Minibinder design against the ribonuclease P protein component from Actinomycetes

Target sequence: MLPRVHRMRDGEVFRQAIRRGGKGVQPDLVVHVGGPVEPADVTSVGFVVSKKVGPAHDRNLVKRRLRHLMRERIDAVPAGSRVVIRALPGSARRPAAQLAPQLDQALHTASSRVRR

Starting binder: DEDDEEVEIEIKLPKKKKLKPVKKKFKYDGIKVEAELEGNTAYIFAEPEEDGVSELFIIKLPAGAEYVRIRANSKLEAEIIATALRLVLAANQ

A model of the two together, with the target as the first chain:
């Protein structure tokens, strides 16, 4: 069993949202929503787009699309939430219009399961 | 309580009820930052120049308040958010 510090080099926000939050799974993305436990002044959204999604230009395009879509949907999560959006490999082949309903459903599912 | 300890910052708000839209870009410690003020909401997008997680911070500024108090998850995050907010709010003095 490794100490927590050694496991938390990167992605502490990601791990906390995964471990304590609600999860919504869709064909091309996974959303985790961690509930706020402190003053709700900042909502943060992490975008995890691994090399499995594609070359750098595809990954940047996916990040831009998800960033834009999430700005329009910030009210779908409680203020002060920690959101992690993980792009799955198929996401690079989806325009924003096809990712939008997946994001809506994943946010709804993940948010409805936040409880702590 | 190392370098990942939460940091609290206070940012002074302009006394105006209506804030002008503002966009600013800067770099901080190898991170490209785009900050935008639209209405009373600030959007701060931080993207590492190297591999890493991109983050979007959304901050709804309280109407009529003199300050906004922000908890950041690290000193780096706090410095990015504070710098970005000060930049976009300066245009509204």
């Amino acid at each position: 069993m490794l100490p927590r510090v050694h496991r938390m080099r990167d992605g502490e926000v990601f791990r906390q949202a995964i471990r304590r939050g609600g999860k919504g799974v869709q064909p091309d993305l996974v959303v985790h929503v961690g509930g706020p436990v402190e003053p709700a002044d900042v909502t943060s959204v992490g975008f995890v787009v691994s090399k499995k999604v594609g070359p750098a230009h595809d990954r940047n395009l996916v990040k831009r699309r998800l960033r834009h879509l999430m700005r329009e949907r910030i009210d779908a999560v409680p203020a002060g939430s920690r959101v992690v959006i993980r792009a799955l490999p198929g996401s690079a082949r989806r325009p924003a219009a096809q990712l939008a309903p997946q994001l809506d459903q994943a946010l709804h599912t993940a948010s409805s399961r936040v409880r702590r | 309580d190392e370098d990942d300890e939460e940091v609290e910052i206070e940012i002074k708000l302009p006394k105006k009820k209506k804030l002008k839209p503002v966009k600013k870009k800067f770099k901080y410690d190898g991170i490209k930052v785009e900050a935008e003020l639209e209405g009373n909401t600030a959007y701060i997008f931080a993207e590492p120049e190297e591999d890493g997680v991109s983050e979007l911070f959304i901050i709804k500024l309280p109407a009529g308040a003199e300050y906004v108090r922000i908890r950041a998850n690290s000193k780096l995050e706090a410095e990015i958010i504070a710098t970005a907010l000060r930049l976009v709010l300066a245009a509204n003095q």

All structures and outcomes here were computed, and none was confirmed by experiment.

Trial 1. Proline in place of the binder's Ile70 ranked far lower than the baseline, which was the starting design. Ile70, on strand 6, had rested against target Val42, whereas the proline made no lasting contact and the binder adopted a different pose. Proline lacks a backbone NH and fits poorly in strands, so it probably disturbed the sheet.

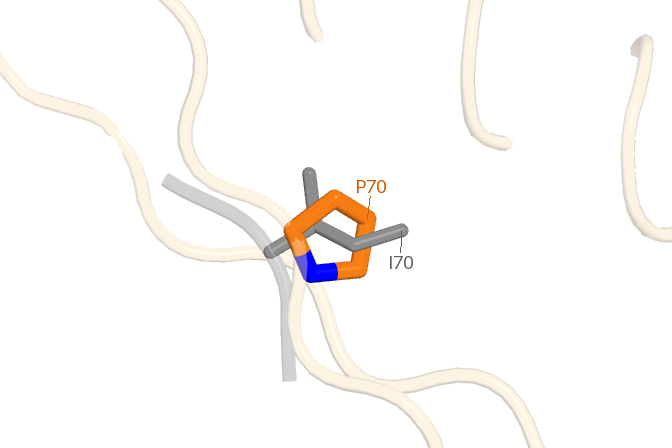
Proline in place of Ile70, with the old binder laid onto the new pose, the old side chain gray, the new one orange and no target residue (otherwise blue) near enough to draw. Only one of the repeated predictions is pictured each time, with dashes for its possible hydrogen bonds; the text goes by what most predictions agree on, which may be fewer bonds.

Trial 2. Glutamate in place of Phe57 and methionine in place of Ile59, both on binder strand 5, ranked far lower. Phe57 had covered target Val42 and Ser44; the glutamate left Val42, hydrogen-bonded to Ser44 and formed a salt bridge with target Arg9. Met59 still reached Val42, but the pose shifted and binder Ile70 lost it. The new polar contacts apparently could not repay the loss of hydrophobic cover.

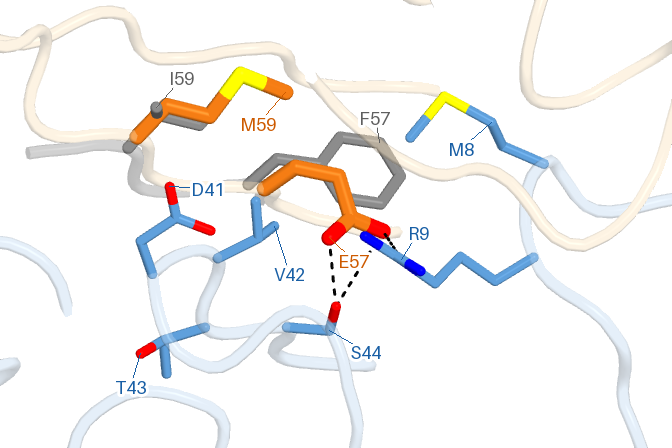
Glutamate in place of Phe57 and methionine in place of Ile59, near target Arg9, Val42 and Ser44.

Trial 3. Tryptophan in place of Glu34, alanine in place of Tyr43, tyrosine in place of Ser54 and isoleucine in place of Leu56 sent the binder far lower in rank. Glu34 had paired with target Arg67, Tyr43 had lain against target Arg71, and the backbones of Ser54 and Leu56 had bonded to the target's strand at Phe47 and Val45. No reliable pose emerged, leaving the cause unresolved.

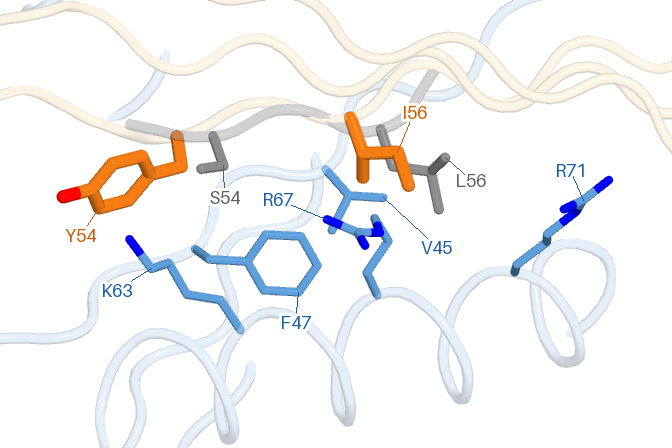
Isoleucine in place of Leu56 and tyrosine in place of Ser54, near target Val45, Phe47 and Arg67.

Trial 4. With histidine in place of Lys60 and methionine in place of Arg71, the binder ranked far lower. Histidine, shorter and mostly uncharged, lost the salt bridge that Lys60 had made from strand 5 to target Asp75. On strand 6, the methionine gave up the arginine's packing against target Glu38 and Pro39, only grazing target Arg82 as the pose moved.

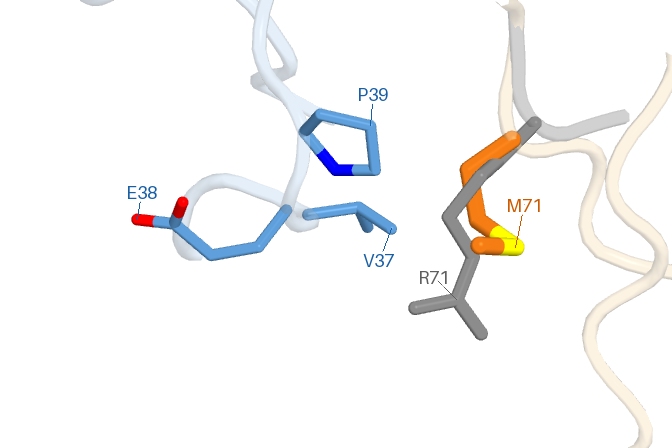
Methionine in place of binder Arg71, near target Val37, Glu38 and Pro39.

Trial 5. Phenylalanine in place of Tyr43, on binder strand 4, ranked higher and became the baseline. Both rings lay against Arg71 on a target helix, and a salt bridge appeared elsewhere, between binder Asp29 and target Arg4. Removing the hydroxyl may have suited the ring to the arginine's nonpolar stem, although the local contacts did not explain the gain.

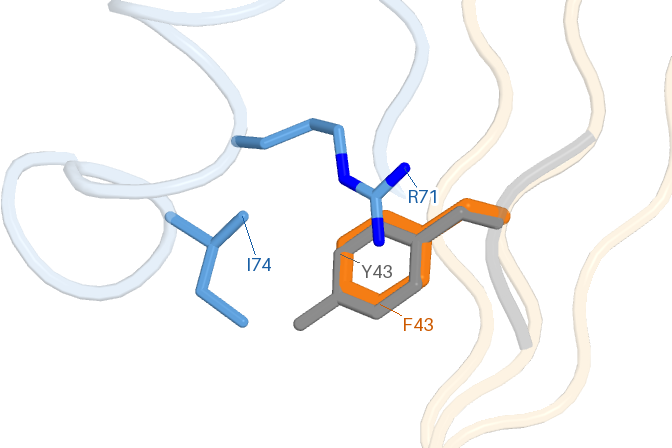
Phenylalanine in place of Tyr43, beside target Arg71 and Ile74.

Trial 6. Threonine in place of Phe45 and phenylalanine in place of Asn73 ranked lower. On binder strand 4, the small threonine kept contact with target Arg67 but no longer reached target Phe47. Arg67 also exchanged binder Glu34 for Glu47 and Ser54 as partners. In the loop, Phe73 added target Val37 and Arg82 to the asparagine's contact with Val13, without a net benefit.

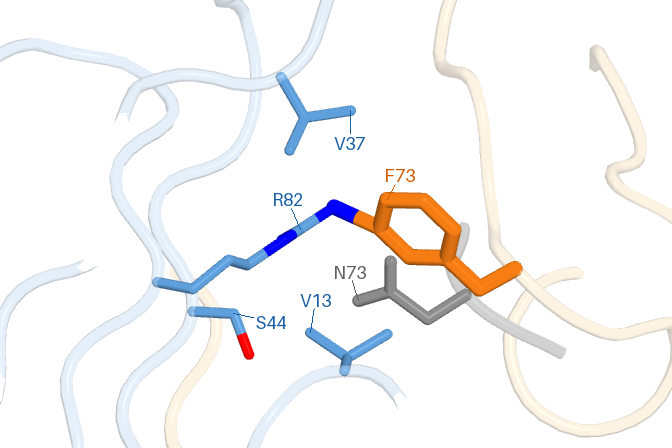
Phenylalanine in place of Asn73, near target Val13, Val37 and Arg82.

Trial 7. The binder ranked far lower with aspartate in place of Glu34, phenylalanine in place of Leu56, leucine in place of Ile58 and glutamate in place of Arg69. No dependable pose was predicted. Leu56 and Ile58 had paired with the target's strand while packing against its Phe47 and Ile74, so reshaping them may have spoiled the fit. Shortening Glu34, the partner of target Arg67, or reversing the charge at 69 near target Asp41 could also have contributed.

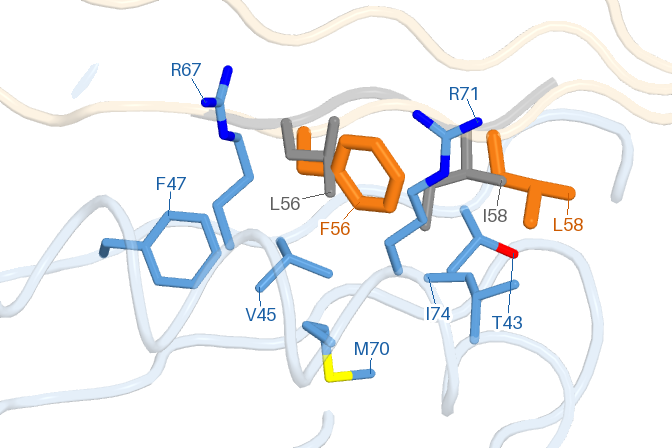
Phenylalanine in place of Leu56 and leucine in place of Ile58, near target Val45, Phe47 and Ile74.

Trial 8. Isoleucine in place of Asn73 left the rank about level, and the baseline stood. This binder loop position lost target Val13 and only brushed target Arg82, which gained a salt bridge with binder Glu77. Either the changes offset each other or neither mattered much.

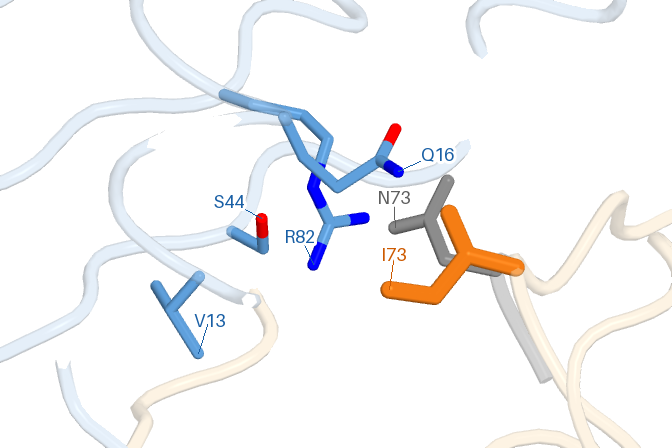
Isoleucine in place of Asn73, near target Val13 and Arg82.

Trial 9. Methionine in place of binder Arg71, this time alone, ranked lower. It retained target Pro39 but lost target Glu38, an acidic neighbor that plausibly favored arginine in this baseline.

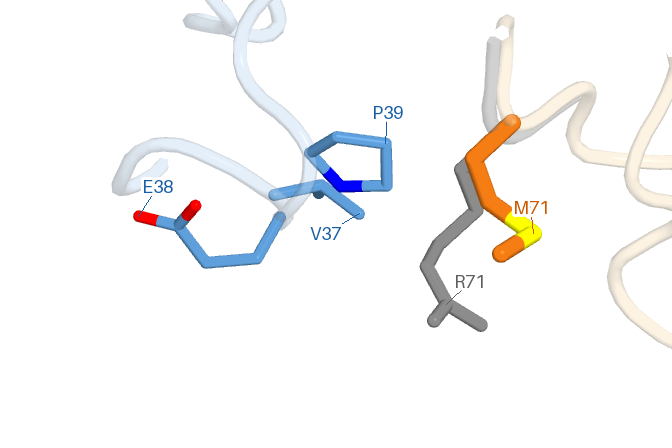
Methionine in place of binder Arg71, beside target Glu38 and Pro39.

Trial 10. Leucine in place of Tyr28, tyrosine in place of Phe43, aspartate in place of Phe45 and isoleucine in place of Leu56 ranked lower. Asp45 traded packing on target Phe47 and Arg67 for a salt bridge with Arg67, while binder Glu34 lost its own, so one acid seemingly just displaced another. Ile56 preserved the strand pairing, and Leu28 lost a faint touch on target Arg4. Binder Asp29 also let go of Arg4, and position 43 had reverted to its lower-ranking residue.

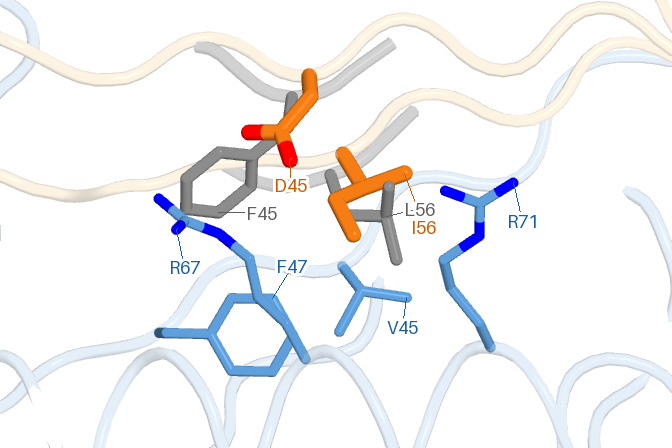
Isoleucine in place of Leu56 and aspartate in place of Phe45, near target Val45, Phe47 and Arg67.

Trial 11. Tryptophan in place of Glu8, glycine in place of Glu38, phenylalanine in place of Ser54 and isoleucine in place of Arg69 ranked far lower. Binder positions 8 and 69 had little or no target contact either way. Glycine removed a salt bridge to target Arg71 and may have loosened binder strand 3. Phe54 kept its backbone bond to target Phe47 and reached Val49 and Lys63, but its neighbor Val53 came off target Gly46, possibly through crowding.

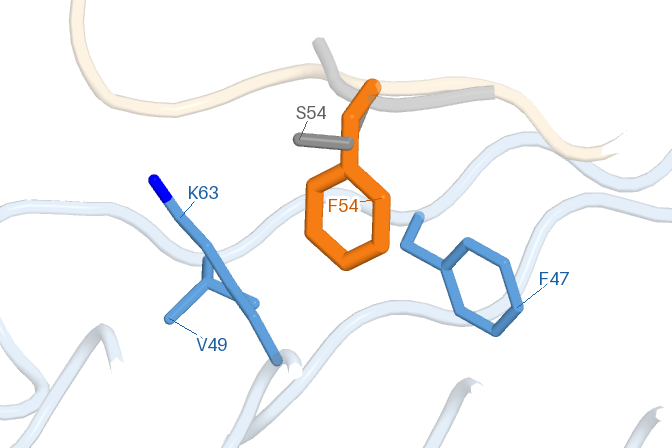
Phenylalanine in place of Ser54, near target Phe47, Val49 and Lys63.

Trial 12. Arginine in place of Glu50 and glutamine in place of Arg71 put the binder far lower. The pose changed: loop residue Arg50 made a backbone hydrogen bond to target Arg7, and Gln71 left target Glu38 and Pro39. Turning an acid into a base near such an arginine-rich surface may have disfavored the earlier placement.

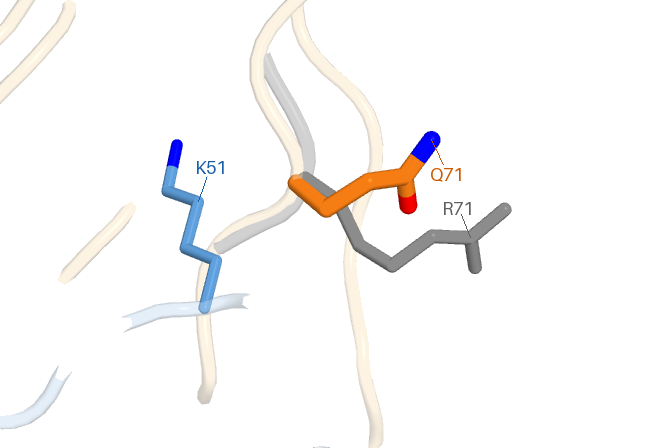
Glutamine in place of binder Arg71, with the old binder laid onto the new pose and target Lys51 drawn.

Trial 13. Glutamate in place of Gly52, alanine in place of Ser54, lysine in place of Val68 and valine in place of Arg71 ranked higher, and all were carried forward. Where the loop glycine had scarcely met target Arg9, Glu52 formed a salt bridge with it and bonded backbone to backbone with target Val49, extending the strand pairing. Ala54 kept the backbone bond to target Phe47. On strand 6, Lys68 turned a slight touch on target Asp41 into a salt bridge, while Val71 held target Pro39 and made a backbone hydrogen bond to Asp41. Both ends of the pairing seemed better secured, though no single replacement could be credited.

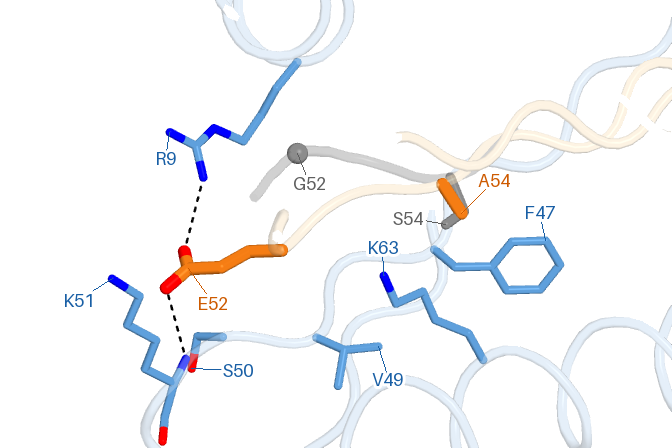
Glutamate in place of Gly52 and alanine in place of Ser54, with the old binder laid onto the new pose, near target Arg9, Phe47 and Val49.

Trial 14. Proline in place of Glu6 and tyrosine in place of Glu55 ranked higher and gave the next baseline. Binder loop position 6 had no stable target contact before or after. On strand 5, Glu55 had packed only against target Met8, whereas the tyrosine also covered Arg9 and Phe14 and hydrogen-bonded to the Arg9 backbone. Filling this partly hydrophobic patch was the likelier cause, but it was not tested alone.

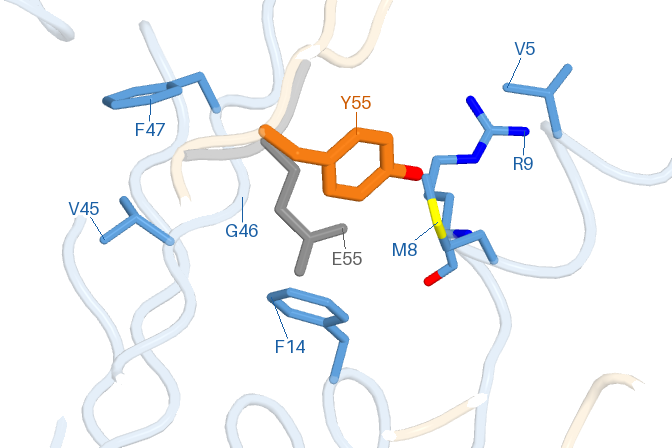
Tyrosine in place of Glu55, near target Met8, Arg9 and Phe14.

Trial 15. Glutamine in place of Asp1 and threonine in place of Asp29 ranked about the same and were not kept. These binder loop residues lost their salt bridges to target Arg7 and Arg4, respectively, suggesting that such peripheral charge pairs contributed little.

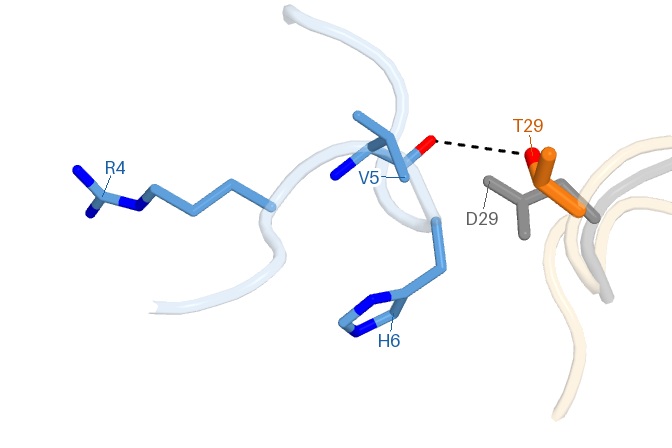
Threonine in place of Asp29, near target Arg4, Val5 and His6.

Trial 16. The rank hardly moved with serine in place of Asp29, methionine in place of Phe45, alanine in place of Ser74 and arginine in place of Glu79, so the baseline remained. The bridge to target Arg4 again proved dispensable, and the new residues at 74 and 79 made no lasting contact. Met45 lost target Phe47 but stayed on Arg67, perhaps supplying nonpolar bulk that threonine and aspartate had lacked.

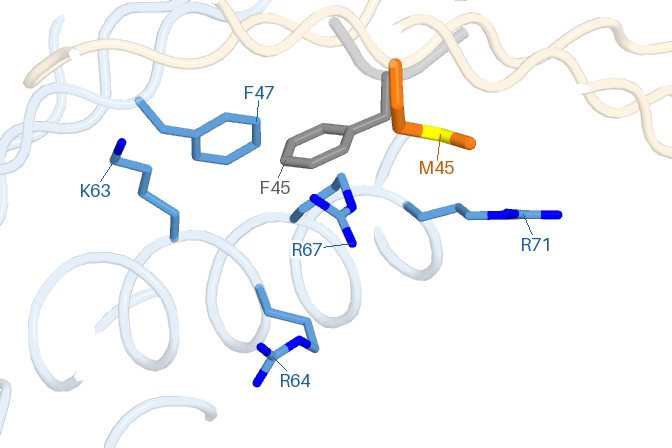
Methionine in place of Phe45, near target Phe47 and Arg67.

Trial 17. Phenylalanine in place of Tyr55 and tyrosine in place of Phe57 ranked level with the baseline and were set aside. Phe55 still covered target Met8, Arg9 and Phe14 without the hydrogen bond, and Tyr57 kept target Val42 and Ser44 while adding Met8. Packing appeared to matter more than either hydroxyl.

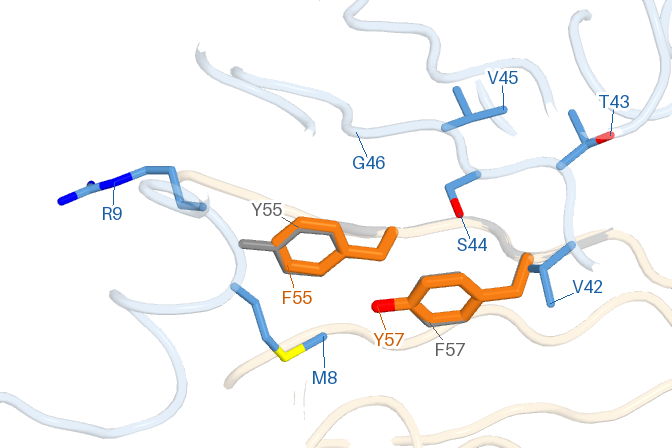
Phenylalanine in place of Tyr55 and tyrosine in place of Phe57, near target Met8, Arg9, Val42 and Ser44.

Trial 18. Leucine in place of Tyr55 and aspartate in place of Glu79 made no real difference to the rank and were not adopted. Leu55 lost target Arg9 but held Met8 and Phe14, implying that hydrophobic contact sufficed without a ring. Position 79, in the binder's helix, still had no regular target contact.

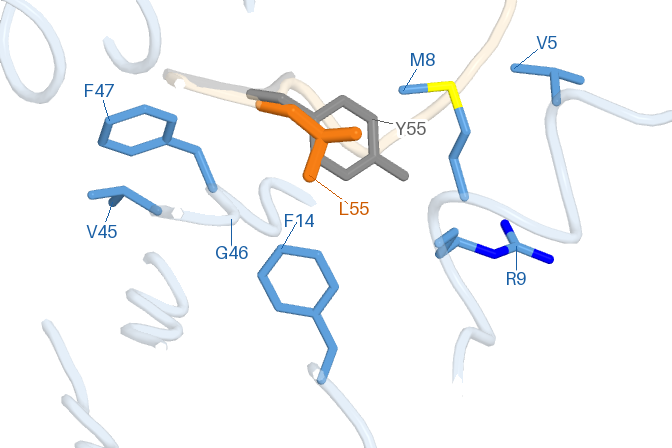
Leucine in place of Tyr55, near target Met8, Arg9 and Phe14.

Trial 19. Asparagine in place of Asp3 and methionine in place of Val71 ranked about equal, leaving the baseline unchanged. Asn3 gave up another peripheral bridge to target Arg4. Like valine, Met71 packed on target Pro39 and made the backbone bond to Asp41. That bond had been absent in trial 9, so the effect of methionine probably depended on its surroundings.

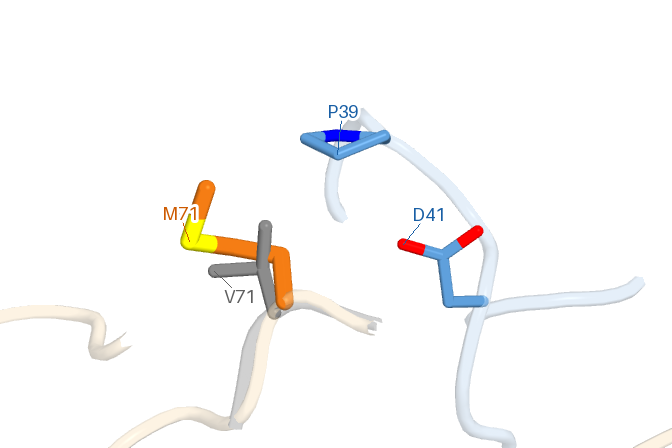
Methionine in place of Val71, beside target Pro39 and Asp41.

The best design came from trial 14 and ranked far higher than the start, with a confidently predicted interface. It carried Pro6, Phe43, Glu52, Ala54, Tyr55, Lys68 and Val71.

Final binder: DEDDEPVEIEIKLPKKKKLKPVKKKFKYDGIKVEAELEGNTAFIFAEPEEDEVAYLFIIKLPAGAEYKRIVANSKLEAEIIATALRLVLAANQ

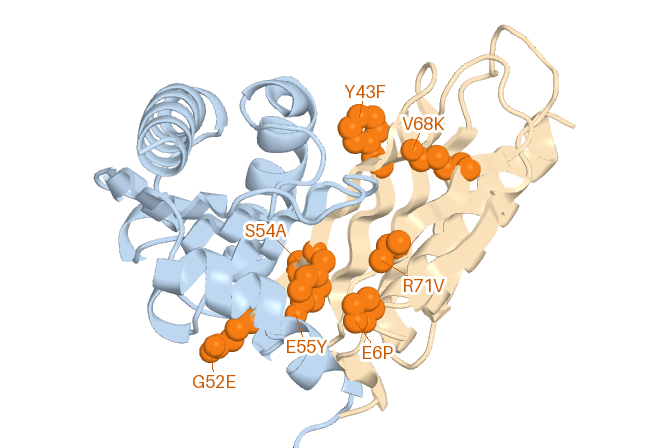
The final complex, with the target pale blue, the binder pale orange and side chains that differ from the start as orange spheres.

The predictions favor a binder that pairs backbones with target Thr43, Val45, Phe47 and Val49 through its positions 58, 56, 54 and 52. Around that pairing, they favor hydrophobic side chains: tyrosine, phenylalanine or leucine at 55 for target Met8 and Phe14; a ring at 57 and isoleucine at 59 over Val42; Leu56 and Ile58 against Phe47 and Ile74; and phenylalanine at 43 and phenylalanine or methionine at 45 along the target's helical arginines. Valine or methionine suits 71, beside target Pro39.

The favored charges are acids at binder 34, 36 and 38 facing target Arg67 and Arg71, an acidic loop at 51 and 52 near Arg9, and lysines at 60 and 68 for Asp75 and Asp41. The outlying bridges to target Arg4 and Arg7 appear optional. The predictions argue against proline at binder 70 and, less firmly because these came with other replacements, against small polar residues at 45, arginine at 50, bulky rings at 54, an acid at 57 and loss of Lys60.